Interviewer: What surface does this minibinder cover on its target, a DUF3558 domain-containing protein from Actinoplanes? Here are the sequences.

Target: MRVRVITAALLIVLAGGCARGDVTTGAPAPVPARSGAPAPDVHDRWKSCDTAAPPSVDDWFTAGQDALGLPRLDDGFRPVAAIVCRVEMREVPGTGMVAIAEEVRADDLTALLSALRLPDEPATAEACTEELPLVPWLALVDRDGRWIRPGVPIDSCRKPRIEFRQAYGALVTTVVTSRRLPGR

Starting binder: MVVDLYEDSPVDALREVLLIFMKLKEPLIGLYEDKDGNIFIFVVNPDENGNPKTEEYKVLPKKKQ

Co-folded model of the target and the binder:
Amino acid sequence: MRVRVITAALLIVLAGGCARGDVTTGAPAPVPARSGAPAPDVHDRWKSCDTAAPPSVDDWFTAGQDALGLPRLDDGFRPVAAIVCRVEMREVPGTGMVAIAEEVRADDLTALLSALRLPDEPATAEACTEELPLVPWLALVDRDGRWIRPGVPIDSCRKPRIEFRQAYGALVTTVVTSRRLPGR
Amino acid sequence: MVVDLYEDSPVDALREVLLIFMKLKEPLIGLYEDKDGNIFIFVVNPDENGNPKTEEYKVLPKKKQ
Repeated sequence: MRVRVITAALLIVLAGGCARGDVTTGAPAPVPARSGAPAPDVHDRWKSCDTAAPPSVDDWFTAGQDALGLPRLDDGFRPVAAIVCRVEMREVPGTGMVAIAEEVRADDLTALLSALRLPDEPATAEACTEELPLVPWLALVDRDGRWIRPGVPIDSCRKPRIEFRQAYGALVTTVVTSRRLPGR
Repeated sequence: MVVDLYEDSPVDALREVLLIFMKLKEPLIGLYEDKDGNIFIFVVNPDENGNPKTEEYKVLPKKKQ
């Protein structure tokens, strides 16, 4: 396994070397198709990321990606909080850069819910760039402690809509639990 | 300049990218290839305090030729 680090001046291979029309067939693949189910599955009382989001060191980047195909949030579920199961890198004085598994909670959902309710855009026949933004493992919890994983709305290239990425980035979160992952 | 590093996991890969960011204090892009050939992109920029802010992407595989 290899890491290649490029300073900011060399973006051609990453940013759009494959944005030519001859390298795409319209919609990007292999993004999963949207589920036909009318609403997300509702789960019993939320307990923790450790029980709900099976963690894997090798798969933590992609744990949330199936949300691009999950059923969309409907009006029947009334969330009061969002939970994100994520890995963050933290500088710890005296130790250096460590990986931290976090369960975080957000209580102000106004922007997030507005974004989650946006429709999927129609697929484009035009070329799409080859990078797919990774989406978080995100759950919504109601006042009774029941929870869902909402489908993330997609754009015409089947990427997460920018409105969702912006709303997620703007969440005000509190860490509920954290633990250091075994590091190198 | 391009620096190739060998890492066993995506967590270790991101750690090394961030350590380079802490030395250079400038925007950078890291590429990580896993054992299955999946390519991930880490885009690292400074926030308003000079701390790393990372965005993660997966490169979609091209159609076989």

Designer: At the start, the binder's strands pair with the target's N-terminal segment, its helix lies against target W60, F61, M89 and M97, and its fourth strand runs along target L132 to L134. All structures and binding effects here are computed, not measured.

Interviewer: How do the binder changes P10I, L31I and L60R fare together?

Designer: The variant ranks far lower than the start. Helix residue P10 rested on target D58 and F61, while strand residue L31 and loop residue L60 made backbone hydrogen bonds with target R4 and E130, respectively. No reliable pose emerges, and the three effects cannot be separated.

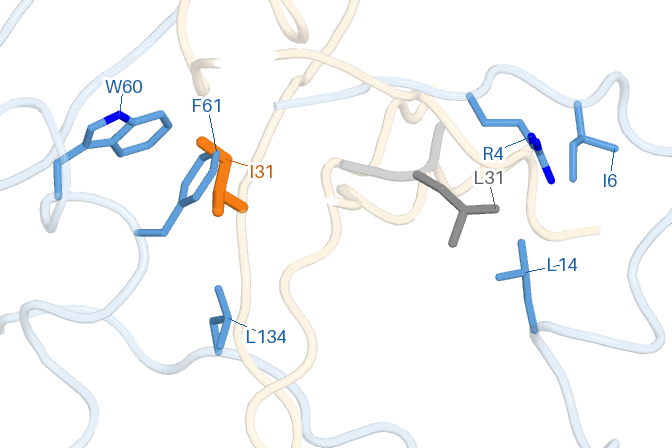
L31I on the earlier pose, with the old side chain gray, the new one orange, and target residues including R4, I6 and W60 blue. Each close-up shows one of several predicted models, with close polar atoms joined by dashes; the text follows the consensus of the predictions, so the two can differ.

Interviewer: And P10F alone?

Designer: It also ranks far lower, without a dependable pose. Proline is compact and suits the beginning of a helix, so a large aromatic ring may fit poorly beside target D58 and F61.

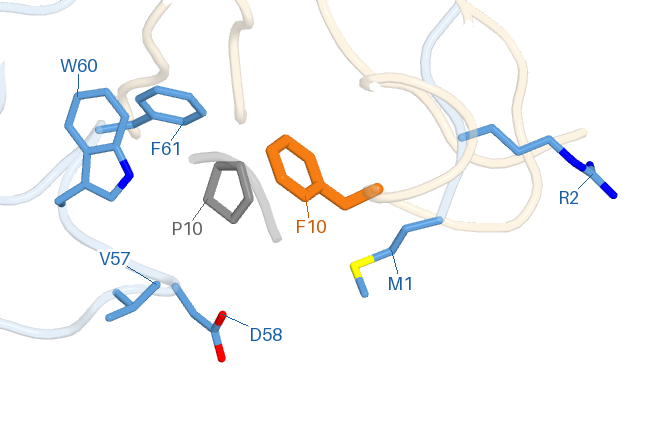
P10F on the earlier pose, near target D58, W60 and F61.

Interviewer: What about E16Y, I29F and K58N?

Designer: That combination falls far lower. Helix residue E16 had no consistent contact, strand residue I29 lay against target L11 and L14, and K58 paired its backbone with target L132. Phenylalanine could crowd the leucines, but the variant's placement is too uncertain to say.

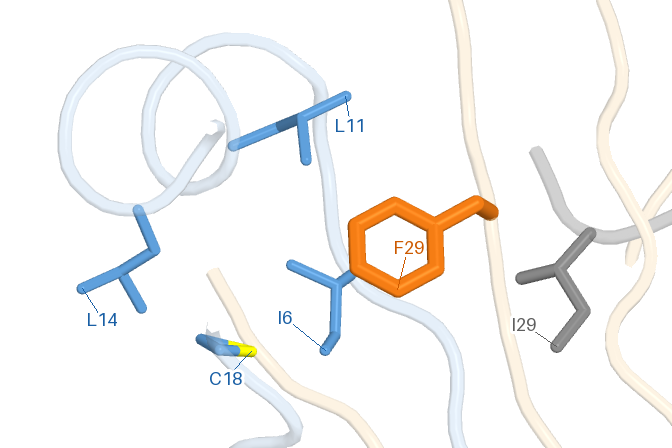
I29F among target I6, L11, L14 and C18.

Interviewer: Where do V3I, P10M and F40Y land?

Designer: Far lower, with no trustworthy pose. Strand residues V3 and F40 met target V5 and T62, respectively. Both grow slightly, and the rigid proline becomes flexible. Losing P10 is a plausible cause, though it is not isolated here.

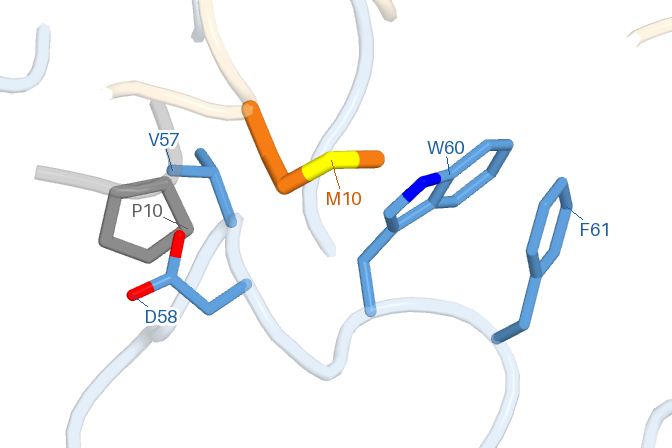
P10M near target V57, D58, W60 and F61.

Interviewer: What happens with Y6R, L14I and L31W?

Designer: This variant ranks lower. Loop residue Y6 hydrogen-bonded to target R2, helix residue L14 touched target W60 and M89, and L31 lay along target R4. Charge repulsion, a branched helix residue or tryptophan's bulk could each matter, but the new pose is unresolved.

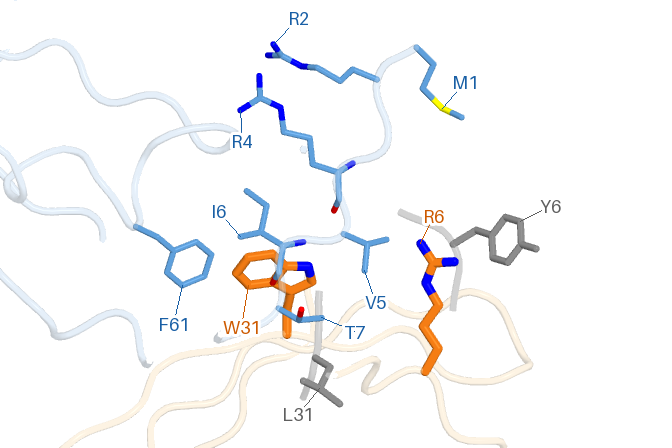
L31W and Y6R near target R2, R4 and F61.

Interviewer: And L14D, L18F and E56S?

Designer: They rank far lower, again without a reliable pose. Both helix leucines touched target M89, and E56 paired with target L134. Putting a charged aspartate into a hydrophobic contact is probably costly, although the other changes may contribute.

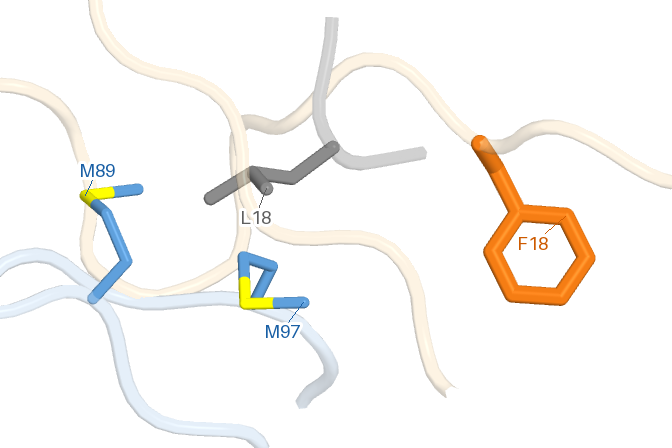
L18F on the earlier pose, beside target M89 and M97.

Interviewer: What does L19E do?

Designer: It ranks far higher and becomes the current lead. The helix leucine only grazed target M97, whereas glutamate settles against it. Its methylene groups may supply packing while its charged tip tolerates solvent better. Binder Y32 also loses contact with target V3.

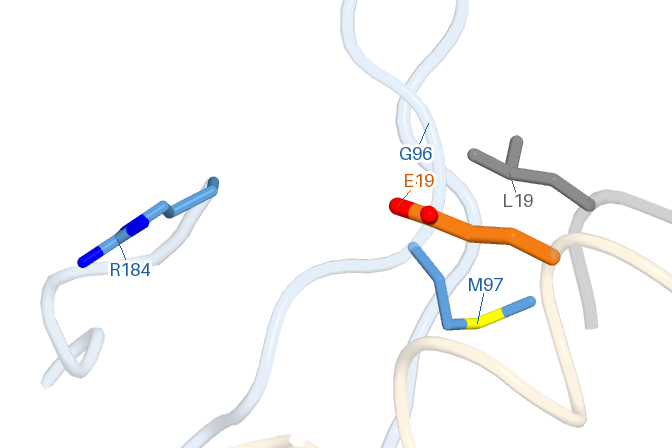
L19E near target G96, M97 and R184.

Interviewer: With E19 kept, how does K58A compare?

Designer: It ranks about level and is not kept. The backbone hydrogen bond to target L132 survives, while some packing elsewhere rearranges. The lysine side chain apparently adds little.

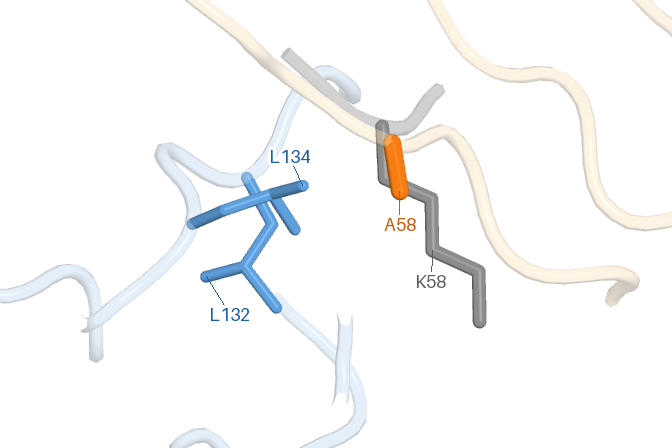
K58A beside target L132 and L134.

Interviewer: What about L5M?

Designer: That ranks far lower. In the current lead, this first-strand leucine only brushes target M1 and R2, yet methionine leaves the pose uncertain. Those contacts do not explain the drop.

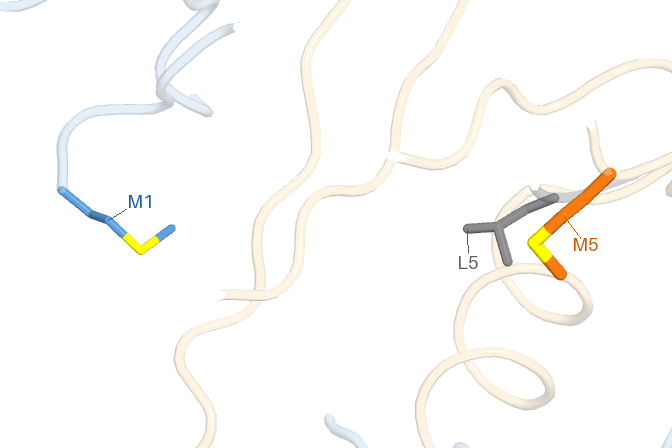
L5M near target M1.

Interviewer: And L60K?

Designer: The ranking hardly moves, so leucine stays. Lysine gives up packing with target V31, E130 and L132 and the backbone bond to E130. Neighboring binder V59 picks up target E130 and E131, which may compensate.

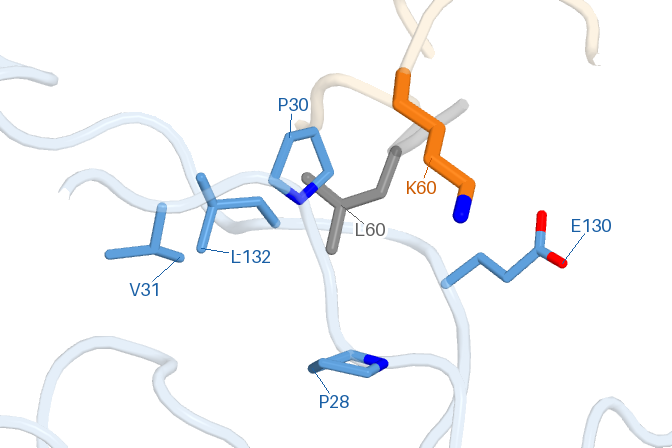
L60K near target V31, E130 and L132.

Interviewer: How does D4E fare?

Designer: It comes out lower. Either acid on the first strand forms a salt bridge with target R4, so the extra length brings no new partner. Binder V11 loses contact with target D58, perhaps reflecting a less favorable fit.

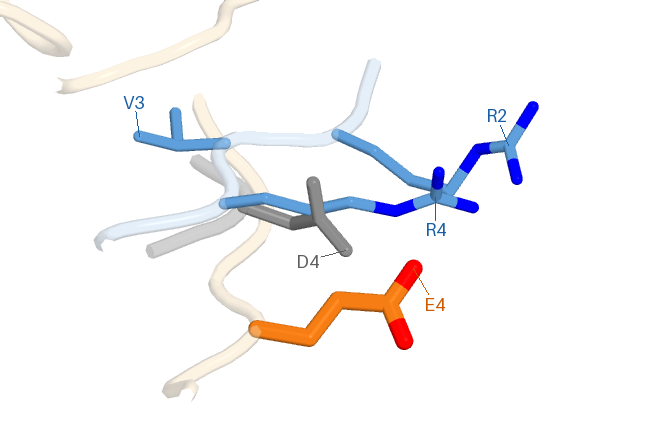
D4E near target R2, V3 and R4, with the old binder laid onto the new pose.

Interviewer: What comes of K58L?

Designer: It ranks higher and joins E19 in the current lead. Leucine keeps the backbone bond to target L132 and adds packing against target T62 and L134, although binder L60 lets go of target E130. Since alanine made little difference, the benefit probably comes from a hydrophobic side chain long enough to reach that surface.

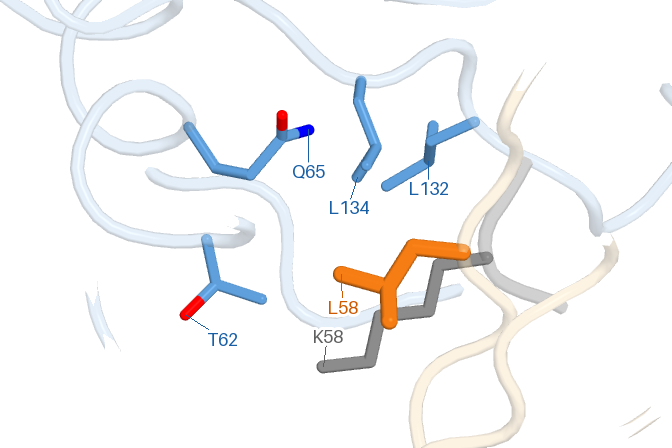
K58L among target T62, Q65, L132 and L134.

Interviewer: And P10R, R15Q and L60Y?

Designer: Together they rank far lower, with no dependable placement. Helix residue R15 lay along target M89 and M97 and hydrogen-bonded to the M97 backbone, which the shorter glutamine may not manage. But P10 is also replaced, as is L60, which touched target P30 and L132, so the cause remains open.

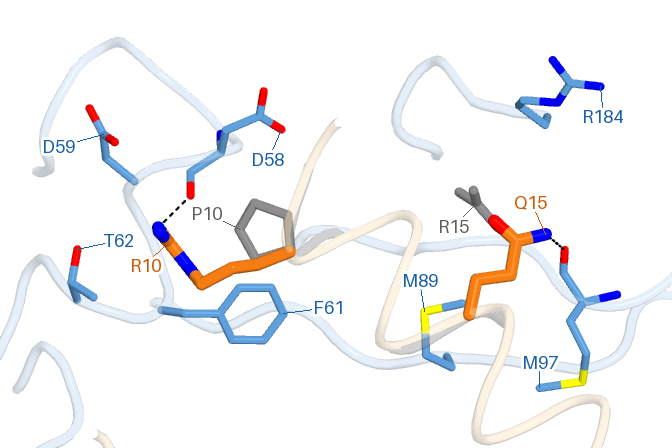
R15Q and P10R near target D58, F61, M89, M97 and R184.

Interviewer: Where does M22Y land?

Designer: Far lower. The helix methionine skimmed target E91 and M97, and tyrosine makes fuller contact with M97. Elsewhere, binder L60 regains target E130, but binder L58 loses target L134 and binder V59 loses target E131. These exchanges do not clearly account for so large a fall.

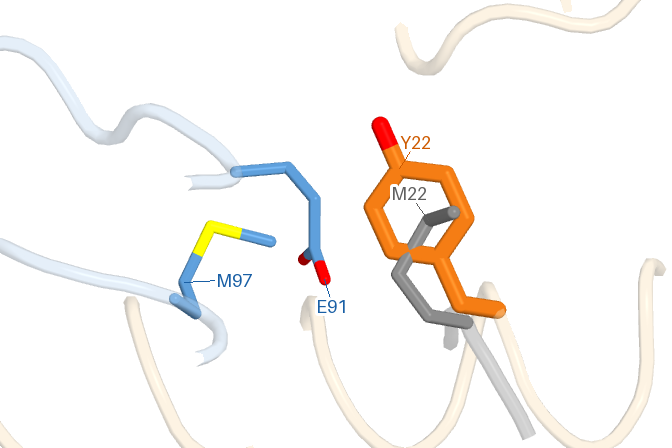
M22Y beside target E91 and M97.

Interviewer: What about M22F, I41K and K62R?

Designer: This variant ranks higher, and all three changes enter the current lead. F22 rests on target M97. On the third strand, I41 scarcely reached target E131, whereas K41 packs against it and forms a salt bridge. In the tail, R62 loses the salt bridge that lysine made with target E130.

The pose also shifts, restoring binder L60's contacts with target E130 and separating binder D4 from target R4. The new charge pair and aromatic packing are plausible contributors, but no single change can take the credit.

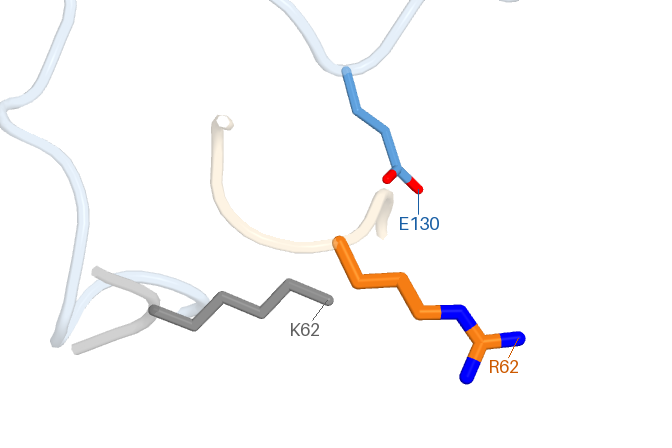
K62R near target E130, with the old binder laid onto the new pose.

Interviewer: How does V11E compare?

Designer: It ranks far lower and has no reliable pose. This helix valine nestles among target D58, F61, V87 and L181. Glutamate would probably bury a charge in a largely hydrophobic pocket, next to another acid.

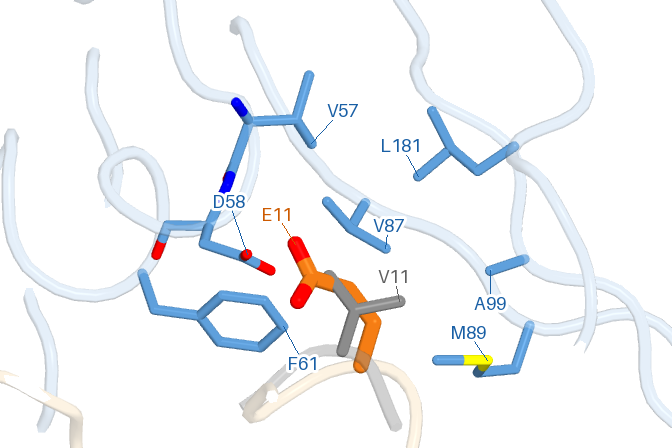
V11E on the earlier pose, among target D58, F61, V87 and L181.

Interviewer: And S9Q?

Designer: The variant drops far lower. Just before the helix, serine made only glancing contact with target D58. Glutamine packs against it, but binder P10 and V11 both lose that residue, and binder E7 loses its salt bridge with target R184. The longer side chain may displace its neighbors.

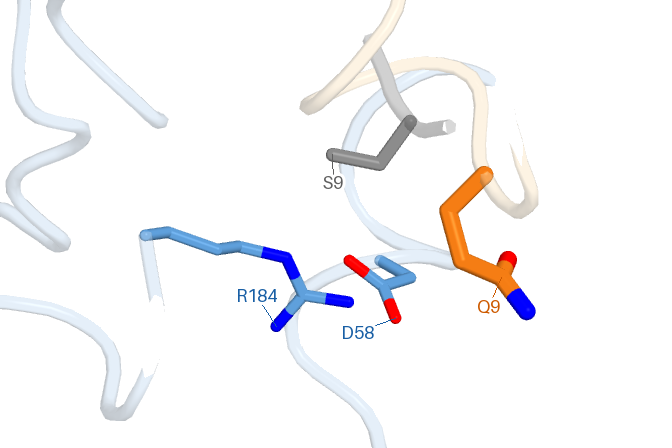
S9Q near target D58 and R184.

Interviewer: What does E56D do?

Designer: It ranks far lower. Aspartate keeps the backbone bond and packing with target L134 but no longer reaches target F61. The pose shifts, and the binder helix loses contacts with target D58 and L181, along with R15's hydrogen bond to target M97. The charge is unchanged, so side-chain length seems to matter.

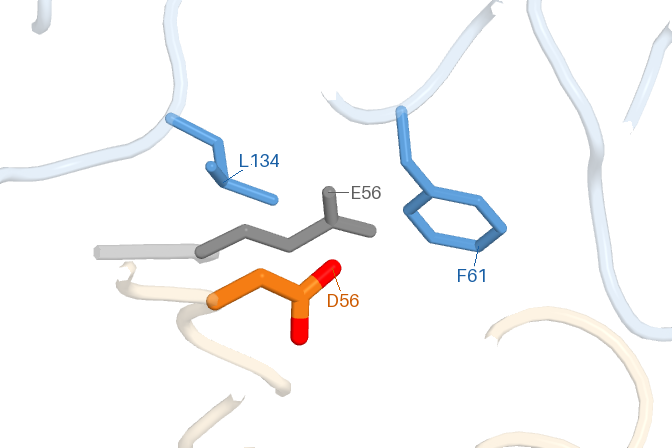
E56D beside target F61 and L134.

Interviewer: Which design ranks highest overall?

Designer: The one carrying L19E, M22F, I41K, K58L and K62R. It ranks far higher than the start and has a confidently predicted interface, which no longer includes the strand pairing with the target's N-terminus.

Final binder: MVVDLYEDSPVDALREVLEIFFKLKEPLIGLYEDKDGNIFKFVVNPDENGNPKTEEYLVLPRKKQ

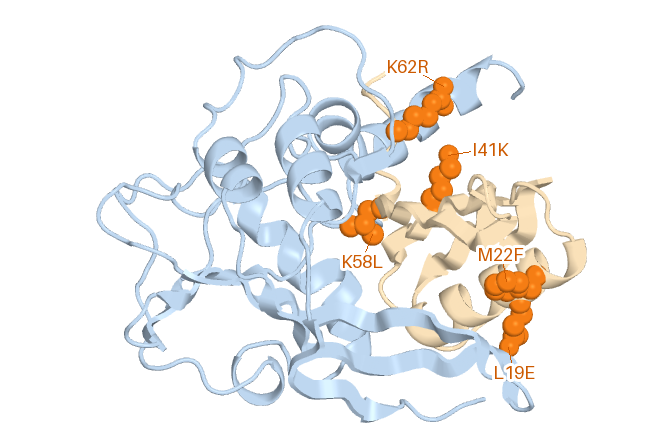
The final complex, with the target pale blue, the binder pale orange and side chains that differ from the start as orange spheres.

Interviewer: So what does this target want from a binder?

Designer: The predictions favor a helix covering target F61, V87, M89 and M97. On the binder, that means compact P10, hydrophobic V11, L14 and L18, and R15 reaching the target backbone. Binder E19 and F22 extend the contact with target M97, though only E19's benefit is isolated.

They also favor a strand paired with target L132 and L134, with glutamate's reach at binder position 56 and leucine's hydrophobic bulk at 58. Nearby, binder F40 covers target T62 and L134, and binder K41 complements target E131.

On the binder, they disfavor a bulky replacement for P10, an acid at 11, glutamine at 9, tyrosine at 22 and a shorter acid at 56. Even conservative changes such as L5M and D4E rank lower, so chemical similarity is no guarantee of preserving predicted binding.